Side-chain changes in an antibody Fv modelled against NEQ431

The surface covered by the binder consisted largely of loops, bordered by helices and strands, on the UPF0215 protein NEQ431 from Nanoarchaeum equitans. It combined hydrophobic patches and exposed backbone with acidic and basic side chains. All structures and binding outcomes below were computed, and none was observed experimentally.

Target sequence: MKKFARFIGIDDGYFVRNVHKKTKLIGAITKHTILDGVLSREITIDGDDVSEKIIDMIKNSNHYYQIRGIILYGITFAGFNIADVELIYKNLGLPIIIVMERPPKDIFYKAIEKYKPNGIELIKKAGPIYKTKTPFGYTYYQVYGIDKDTASNIINNLAIVSKIPEPARVAHMIARGVTKGDSSKPRAGGDSNPGPAG

Starting Fv sequence: VH: QVQLQESGPGLVKPSETLSLTCTVSGGSISDYYVHWVRQAPGKGLEWLGVIYYSGSTDYNTPFTSRLTISVDTSKNQFSLKLSSVTAADTAVYYCARDEYTKEYGSGYTWEGYFDYWGQGTLVTVSS VL: EIVLTQSPDFQSVTPKEKVTITCRASQSIGSYIHWYQQKPDQSPKLLIKYASESFSGIPSRFSGSGSGTDFTLTINSLEAEDAATYYCQQSDSWPYTFGQGTKLEIK

Computed backbone of the complex, before any changes:
């Protein structure tokens, strides 16, 4: 991947279910690993609007024609607001990489079955979960509109301080900062590798 | 630093309700999940259930009809009630913390391991 | 429910020996296994998270390995304070379950 390529990382903000109705959706645009722009929208907690908000946020941005791909920090946003990678790809023509620190647990799939059964089809559209080794450990990912080996190279080029690529890592930090007031995660006990908020 | 402390009666009569409280200090309960785990004397560890900040719960199957876990956010306290107890419910009862993490973006995203445990409280079910 | 079967149930060991404890899951759980040490009259203490990640402050003689269904806790060069009961715990599925425990005693 060329060091001038732009990617947008996407994550949602902090929320407390049954207290908040909406939270922020943040897009962090990087030129390689350097932050070049920030986009924001609001999305509905446990709603169905994240895909349309991603499309609107990118398509109406000054960066649309320079962005080479979308890096989603997970497939779920604001609880059970689940990205439709097919819809996003059809509307934007941009490859999609979904990144995560660990593959979803059985508990996650059971919760989707119970609380958001129409989301099962959306999860299936994202295809199989792959893994790639980075200097920071294994990163797990799914792809849409791009082959898994090209996505692995992109992840490795953009993962410079954690196994999560910079666009998604920075989106997470900004989203948490603007919704909780501090991007730092509360200390839980020993962690030898700092989290995204670092 | 986060500290968990179980409290409640050490002796409960058969057929009555076992009632325990877990008091959390040194942190906000909105940032993690508290689970209840027990250990019968000389036996292994048994997971009982969990409560989320929202008030929703997941219980181990044998306990679904007898177990109630609740939270009082104003007191930073979690409660466990186990009804219709027998001698088989004699155990050390622990509350344990499973920290919130944002790795997949849902309210069911958590570490899955217990980094802090209370000291445990022995409850004996006896006539 | 996922059953975790540990082996052995009990082992009497000599200091400085290498000790291996296994945990087998009744179905694949990825790397969602964690290891605890419990000494008499104490709460469990986390040693290893996610099959192989050492928890903060844990001596380097403790290590974990495995994925899927077969997992191993290894104690390299056992020390006297390592006499305890060891448990594996899975977090892939509700209910969370523990292995039956492995008791280590010092000869």
């Amino acid at each position: 991947m060329k060091k001038f390529a732009r990617f947008i990382g996407i994550d949602d903000g902090y929320f407390v279910r049954n207290v908040h109705k909406k939270t922020k959706l943040i897009g962090a645009i990087t030129k390689h690993t350097i932050l070049d722009g920030v986009l924001s929208r609001e999305i509905t907690i446990d709603g169905d609007d994240v895909s349309e908000k991603i499309i609107d946020m990118i398509k109406n941005s000054n960066h649309y024609y320079q962005i080479r791909g979308i890096i989603l920090y997970g497939i779920t946003f604001a609880g059970f607001n689940i990205a439709d990678v097919e819809l996003i790809y059809k509307n934007l023509g941009l490859p999609i990489i979904i990144v995560m620190e660990r593959p979803p647990k059985d508990i996650f799939y059971k919760a989707i079955e119970k609380y958001k059964p129409n989301g099962i089809e959306l999860i299936k559209k994202a295809g199989p979960i792959y893994k790639t080794k980075t200097p920071f450990g294994y990163t797990y990912y799914q792809v849409y509109g791009i082959d898994k080996d090209t996505a692995s190279n992109i992840i490795n080029n953009l993962a410079i301080v954690s196994k999560i690529p910079e666009p998604a890592r920075v989106a997470h930090m900004i989203a948490r900062g603007v919704t909780k007031g501090d991007s730092s995660k509360p200390r839980a006990g020993g962690d030898s590798n700092p989290g995204p908020a670092g | 630093q986060v500290q968990l402390q179980e409290s409640g009666p050490g002796l409960v009569k058969p057929s009555e309700t076992l009632s325990l409280t877990c008091t959390v200090s040194g942190g906000s309960i909105s940032d993690y999940y508290v689970h209840w785990v027990r250990q019968a004397p000389g036996k292994g560890l048994e997971w009982l259930g969990v409560i989320y900040y929202s008030g929703s719960t997941d219980y181990n199957t044998p306990f679904t009809s007898r177990l109630t876990i609740s939270v009082d956010t104003s007191k930073n306290q979690f409660s466990l009630k186990l009804s219709s107890v027998t001698a088989a419910d004699t155990a050390v009862y622990y509350c344990a913390r499973d920290e919130y993490t944002k790795e997949y973006g849902s309210g069911y995203t958590w570490e899955g391991y217990f980094d802090y445990w209370g000291q445990g409280t022995l409850v004996t079910v006896s006539s | 429910e996922i059953v975790l079967t540990q082996s052995p149930d009990f082992q009497s060991v000599t200091p400085k020996e290498k000790v291996t404890i296994t945990c087998r899951a009744s179905q694949s759980i990825g790397s969602y296994i964690h290891w605890y040490q419990q000494k008499p009259d104490q709460s469990p203490k986390l040693l290893i998270k996610y099959a192989s990640e050492s928890f903060s402050g844990i001596p380097s003689r403790f290590s974990g390995s495995g994925s899927g269904t077969d997992f191993t806790l290894t104690i390299n060069s056992l020390e006297a304070e390592d006499a305890a009961t060891y448990y594996c715990q899975q977090s892939d599925s509700w209910p969370y379950t523990f292995g039956q425990g492995t008791k280590l005693e010092i000869k």

Binder residues are marked HC (heavy chain) or LC (light chain) and numbered sequentially along each chain, without an antibody numbering scheme. Each candidate was made from the template, the best design at that point.

In the starting model, the third heavy-chain loop, CDR-H3, placed HC Tyr104 against target Ile75, Met100, Pro104 and Phe108, and paired HC Lys102 with target Asp11 and Asp12. The light chain gathered around target Arg102 and Ile107.

1. The binder carrying HC Tyr100→Thr/HC Thr109→Ile/LC Asp92→Asn was predicted to roughly match the template in binding and was not kept. In CDR-H3, HC Thr100 lost the backbone hydrogen bond to target Lys185, and HC Ile109 grazed target Arg17. In CDR-L3, LC Asn92 added hydrogen bonds to target Asp106. The pose shifted, trading the salt bridge from HC Glu111 to target Lys185 for one from HC Asp58 to target Lys114. Gains and losses may have cancelled.

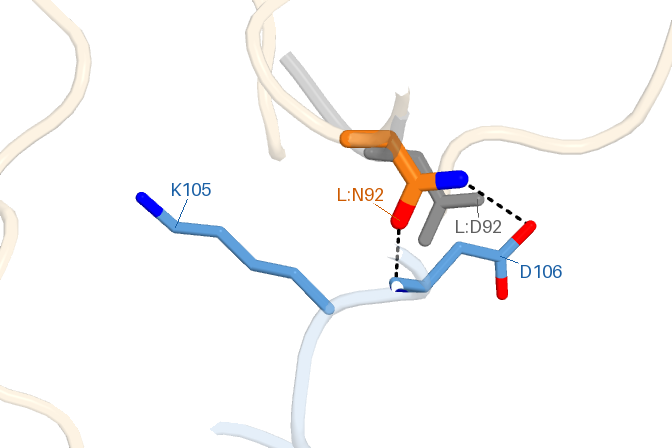
LC Asp92→Asn beside target Lys105 and Asp106, with the old side chain gray, the new one orange and target residues blue. Dashes in these pictures mark polar contacts in a single prediction; only those that persist from model to model count as bonds in the text.

2. In the modelled complex, HC Tyr100→Thr alone was probably an affinity-reducing change, and the template stood. The backbone hydrogen bond to target Lys185 again disappeared, and LC Ser56 left target Gly190 as the pose shifted. The bulky ring may have helped position this version of the loop.

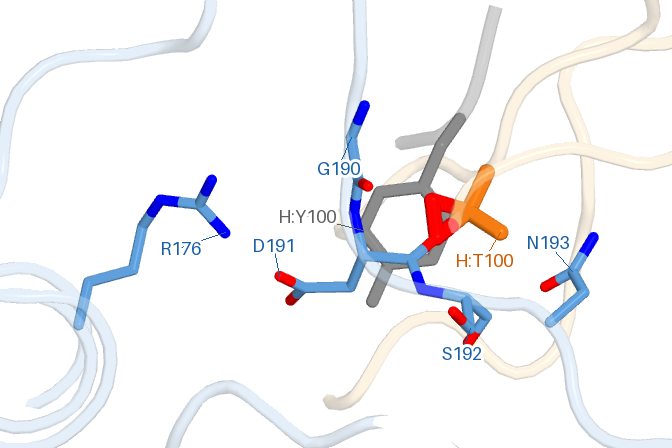
HC Tyr100→Thr with target Arg176 and Gly190 to Asn193.

3. Applied alone, LC Asp92→Asn was predicted to be beneficial for binding, and this candidate became the template. The residue kept its backbone hydrogen bonds with target Asp106 and Ile107 and added a bond to the Asp106 backbone. Asparagine is similar in size to aspartate but can donate a side-chain hydrogen bond and carries no charge, which plausibly suited an acidic neighbour.

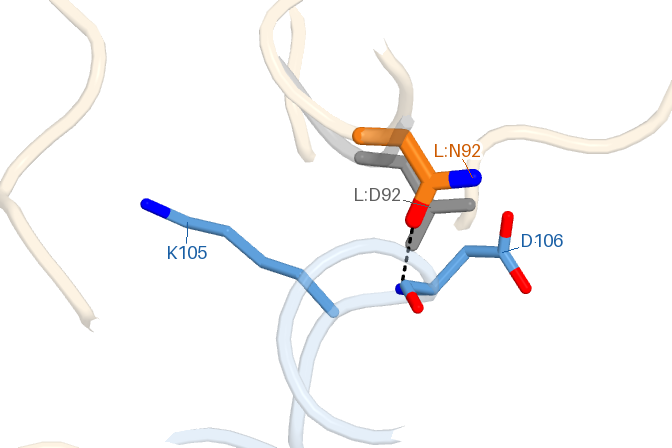
LC Asp92→Asn next to target Lys105 and Asp106.

4. HC Ser56→Glu/HC Tyr100→Thr/LC Asn92→Asp made predicted binding slightly worse and was set aside. HC position 56, in CDR-H2, had no stable target contact before or after. HC Thr100 formed a backbone hydrogen bond to target Lys185, while HC Gly107 lost one to target Thr76. LC Asp92 retained the asparagine's hydrogen bonds here, so any cost at that position may have come from the restored charge.

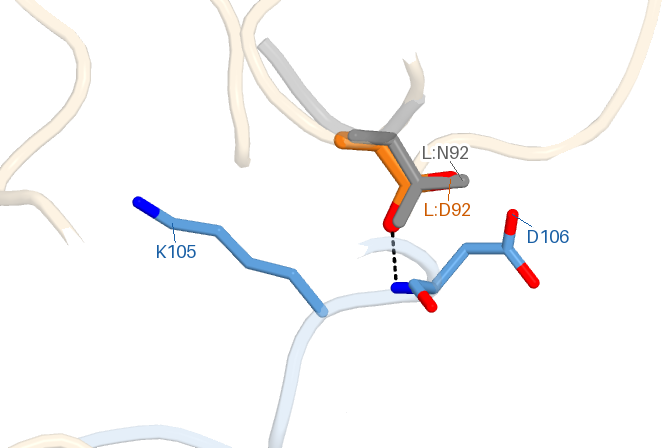
LC Asn92→Asp with target Lys105 and Asp106.

5. HC Ser30→Val/HC Tyr100→Ser/HC Ser106→Ala/HC Gly107→Met/LC Asn92→Leu gave a far worse predicted binder, which was discarded. No reliable pose emerged, so the new contacts were unknown. In the template, HC Ser30 in CDR-H1 had hydrogen-bonded to target Tyr14, HC Ser106 to target Asp12, and the backbones of HC Ser106 and Gly107 to target Thr76. Removing hydroxyls and enlarging a glycine could have disrupted this close fit, although no single change could be blamed.

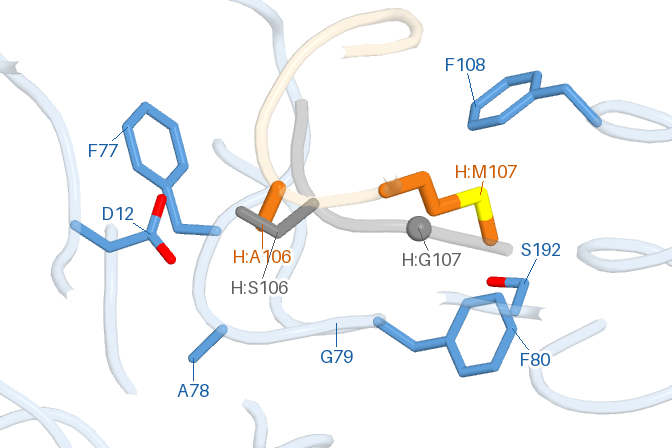
HC Ser106→Ala/HC Gly107→Met with target Asp12, Phe77 to Phe80 and Phe108.

6. Benchmarked against the template, HC Ser30→Phe/HC Asp31→Glu/HC Lys102→Ile/LC Tyr50→Glu/LC Asn92→Trp ranked about equally for predicted binding and was not adopted. In a shifted pose, HC Phe30 lost the hydrogen bond to target Tyr14, and HC Glu31 lost the salt bridge to target Lys180. HC Ile102 lay against target Asn193 and Pro194, giving up the lysine's salt bridges. Possibly in compensation, LC Glu50 in CDR-L2 replaced packing against target Arg102 with a salt bridge, and LC Trp92 rested on target Lys105 and Asp106 with its backbone bonds intact.

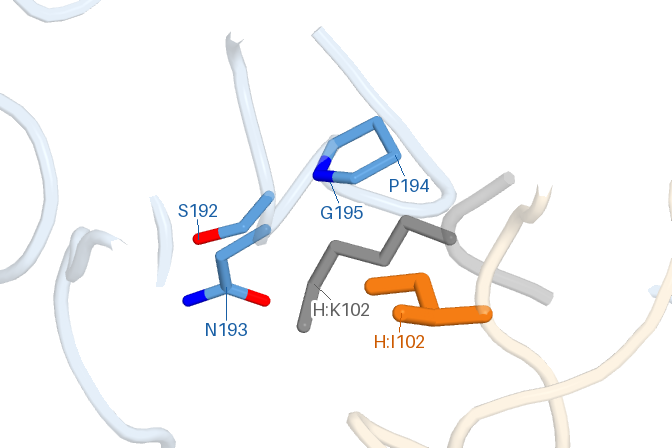
HC Lys102→Ile near target Ser192 to Gly195, with the old binder laid onto the new pose.

7. The binder carrying HC Tyr100→Thr/LC Ser31→Asp/LC Asn92→Asp was predicted to underperform the template, which was retained. LC Asp31 in CDR-L1 gained a salt bridge to target Arg102, and contacts at the other two positions were unchanged. Elsewhere, HC Ser106 and Gly107 lost hydrogen bonds to target Asp12 and Thr76, respectively. The new ion pair apparently did not offset those losses and the return of charge at LC position 92.

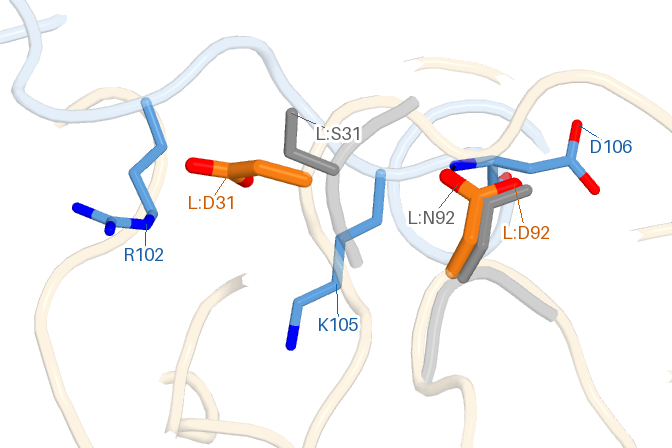
LC Asn92→Asp/LC Ser31→Asp with target Arg102, Lys105 and Asp106.

8. In the computed complex, HC Tyr100→Thr/HC Thr101→Val/HC Thr109→Ile was a strongly affinity-reducing combination and was dropped. These CDR-H3 positions had made little or no target contact. In a different pose, all three engaged the target's C-terminal stretch, mainly Ser192 to Ala197. Segments this rich in glycine and proline are often disordered, so the new contacts may have been a poor substitute for the earlier fit.

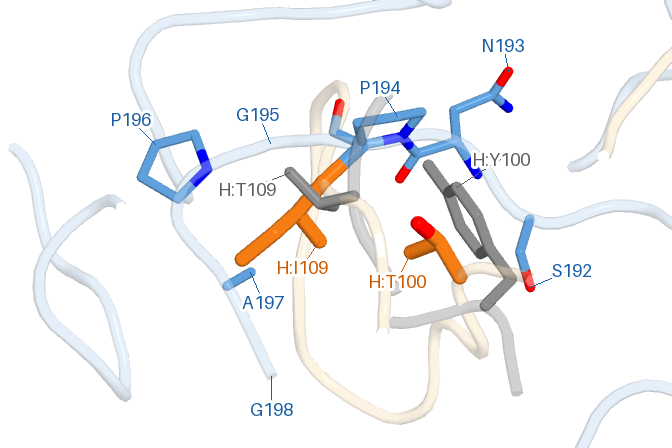
HC Tyr100→Thr/HC Thr109→Ile with target Ser192 to Gly198.

9. Applied together, HC Ile29→Phe/HC Tyr100→Glu/HC Tyr108→Trp/HC Thr109→Ile/HC Trp110→Phe were predicted to be slightly beneficial for binding, and all five entered the template. HC Tyr108 had lain against target Phe80, Ala111 and Tyr115, whereas the tryptophan met target Arg17 and Gly79 in a shifted pose. HC Ile109 reached target Phe80 and Phe108, suitable partners for an aliphatic side chain. HC Phe110 kept the backbone bond to target Lys105 but lost contact with target Ile107. HC Glu100 only brushed target Arg17, and HC Phe29 made no stable contact. The new hydrophobic packing may have narrowly outweighed the losses, which included hydrogen bonds from HC Ser106.

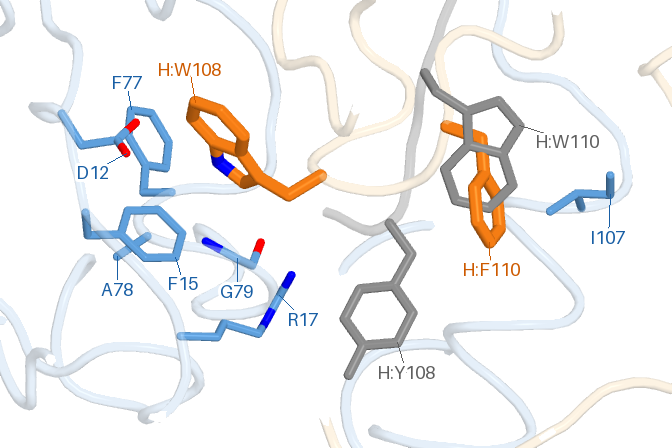
HC Tyr108→Trp/HC Trp110→Phe with target Phe15, Arg17, Phe77 to Gly79 and Ile107.

10. HC Phe29→Ile/HC Val50→Tyr/HC Glu103→Gln made the Fv bind worse in the model and was not kept. HC Gln103 gained packing against target Lys105 and Phe108 and a hydrogen bond to the Lys105 backbone, where the glutamate had only grazed target Glu101. Neither of the other positions held a target contact. However, the pose shifted, separating HC Lys102 from target Asp12 and LC Tyr96 from target Ile107, so the cost may have been indirect.

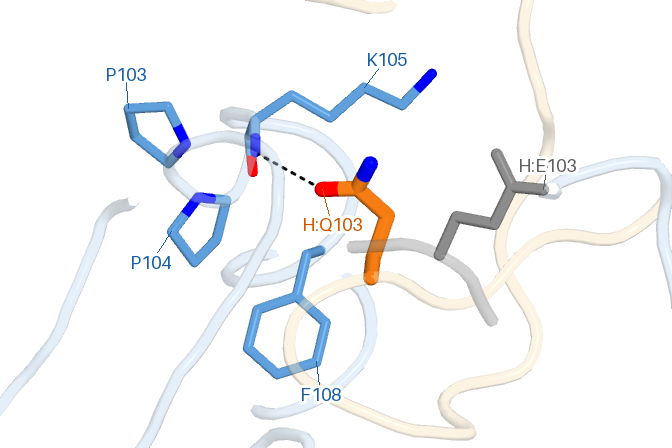
HC Glu103→Gln near target Pro103 to Lys105 and Phe108, with the old binder laid onto the new pose.

11. Compared with the template, HC Phe29→Ile/HC Ser54→Thr/HC Ser56→Asp/HC Asp58→Glu ranked about level for predicted binding and was not adopted. In CDR-H2, HC Thr54 lightly touched target Arg17 and Asn18, HC Asp56 lost the serine's contact with target Tyr115, and HC Glu58 lost the salt bridge to target Lys114. New contacts in the shifted pose, including HC Asp31 with target Tyr14 and HC Tyr53 with target Val16, may have restored the balance.

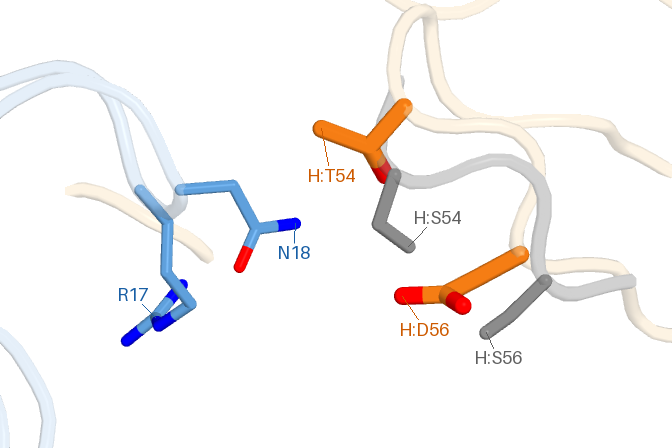
HC Ser54→Thr/HC Ser56→Asp near target Arg17 and Asn18, with the old binder laid onto the new pose.

12. The binder carrying HC Phe29→Ile/LC Gly30→Asp was expected to bind about as well as the template, which stayed in place. The pose shifted, and HC position 29 still lacked a stable contact. LC Asp30 in CDR-L1 newly rested against target Pro103 but formed no salt bridge, perhaps explaining the lack of gain.

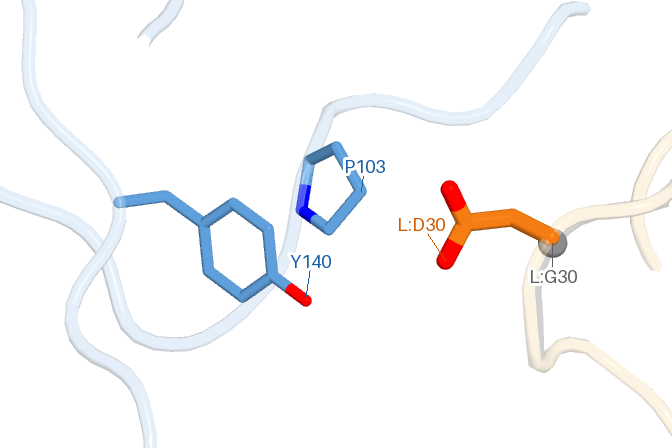
LC Gly30→Asp with target Pro103 and Tyr140.

13. In the modelled complex, HC Ser30→Thr/HC Ser54→Thr/HC Ser56→Asp/HC Asp58→Glu was affinity-enhancing, and this candidate became the template. Where HC Ser30 had only brushed target Tyr14, threonine hydrogen-bonded to it and lay against target Val16, consistent with a side chain offering both hydroxyl and methyl groups. HC Thr54 settled against target Arg17, HC Asp56 loosened its contact with target Tyr115, and HC Glu58 kept the salt bridge to target Lys114. The shifted pose also brought HC Tyr53 onto target Val16 and Arg17. The same CDR-H2 changes had appeared in the neutral candidate 11, suggesting that HC Thr30, the retained HC Phe29 or both made the difference.

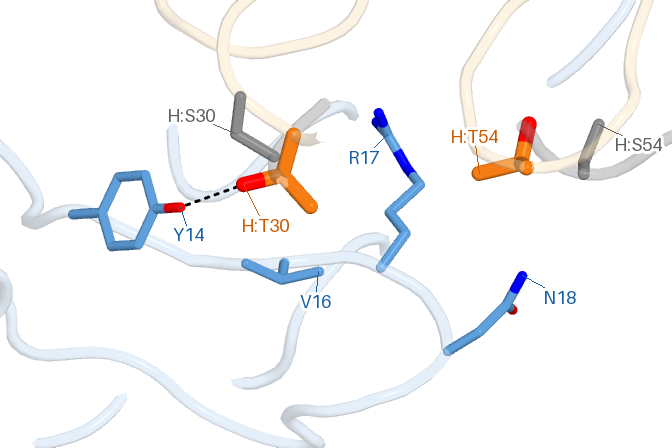
HC Ser30→Thr/HC Ser54→Thr with target Tyr14, Val16, Arg17 and Asn18.

14. Applied to this template, LC Asn92→Leu was predicted to be detrimental to binding and was not kept. Leucine preserved the backbone pairing and lay against target Lys105 and Asp106, but could not supply the side-chain hydrogen bond to the Asp106 backbone. HC Ser106 also lost its bond to target Asp12, and HC Glu111 its salt bridge to target Lys185. Asparagine's value therefore seemed to involve polarity as well as lack of charge.

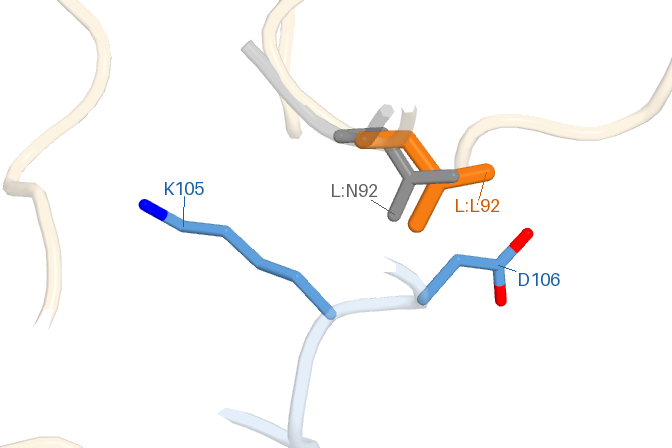
LC Asn92→Leu with target Lys105 and Asp106.

Candidate 13 was the best design overall and was predicted to bind far better than the starting Fv, with a confidently modelled interface. It combined the changes from candidates 3, 9 and 13.

Final Fv sequence: VH: QVQLQESGPGLVKPSETLSLTCTVSGGSFTDYYVHWVRQAPGKGLEWLGVIYYTGDTEYNTPFTSRLTISVDTSKNQFSLKLSSVTAADTAVYYCARDEETKEYGSGWIFEGYFDYWGQGTLVTVSS VL: EIVLTQSPDFQSVTPKEKVTITCRASQSIGSYIHWYQQKPDQSPKLLIKYASESFSGIPSRFSGSGSGTDFTLTINSLEAEDAATYYCQQSNSWPYTFGQGTKLEIK

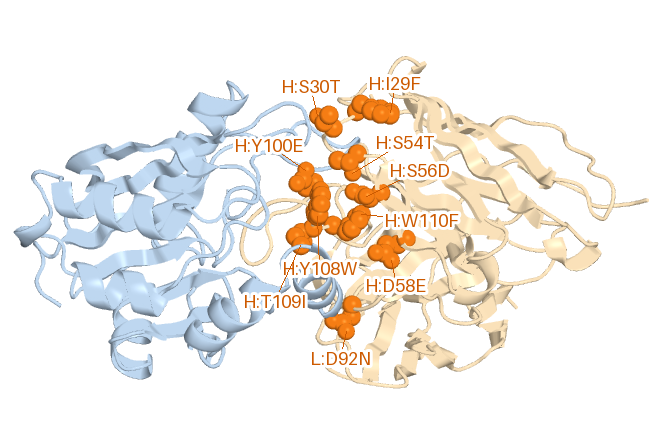
The whole final complex, with the target pale blue, the binder pale orange and side chains that differ from the start as orange spheres.

Taken together, the predictions favored an interface centred on CDR-H3. The aromatic HC Tyr104, never varied, occupied the patch around target Ile75 and Met100, while hydrophobic HC Trp108 and Ile109 covered target Phe80 and Phe108. Small HC Ser106 bonded to target Asp12 and Thr76. Complementary charges surrounded this core: HC Lys102 met target Asp11, and HC Asp31, Glu58, Glu103 and Glu111 met target lysines. Light-chain aromatics covered target Arg102 and Ile107.

The clearest preference, supported by single changes, was for a neutral hydrogen-bond donor at LC position 92, where asparagine surpassed both aspartate and leucine. Threonines at HC positions 30 and 54, facing target Tyr14 to Arg17, were favored only as part of a combination. The predictions argued against combinations that put hydrophobic replacements at HC Ser106 and Gly107 or drew CDR-H3 into a different pose on the target's C-terminal tail, and against counting a new salt bridge as a gain when established hydrogen bonds were lost with it.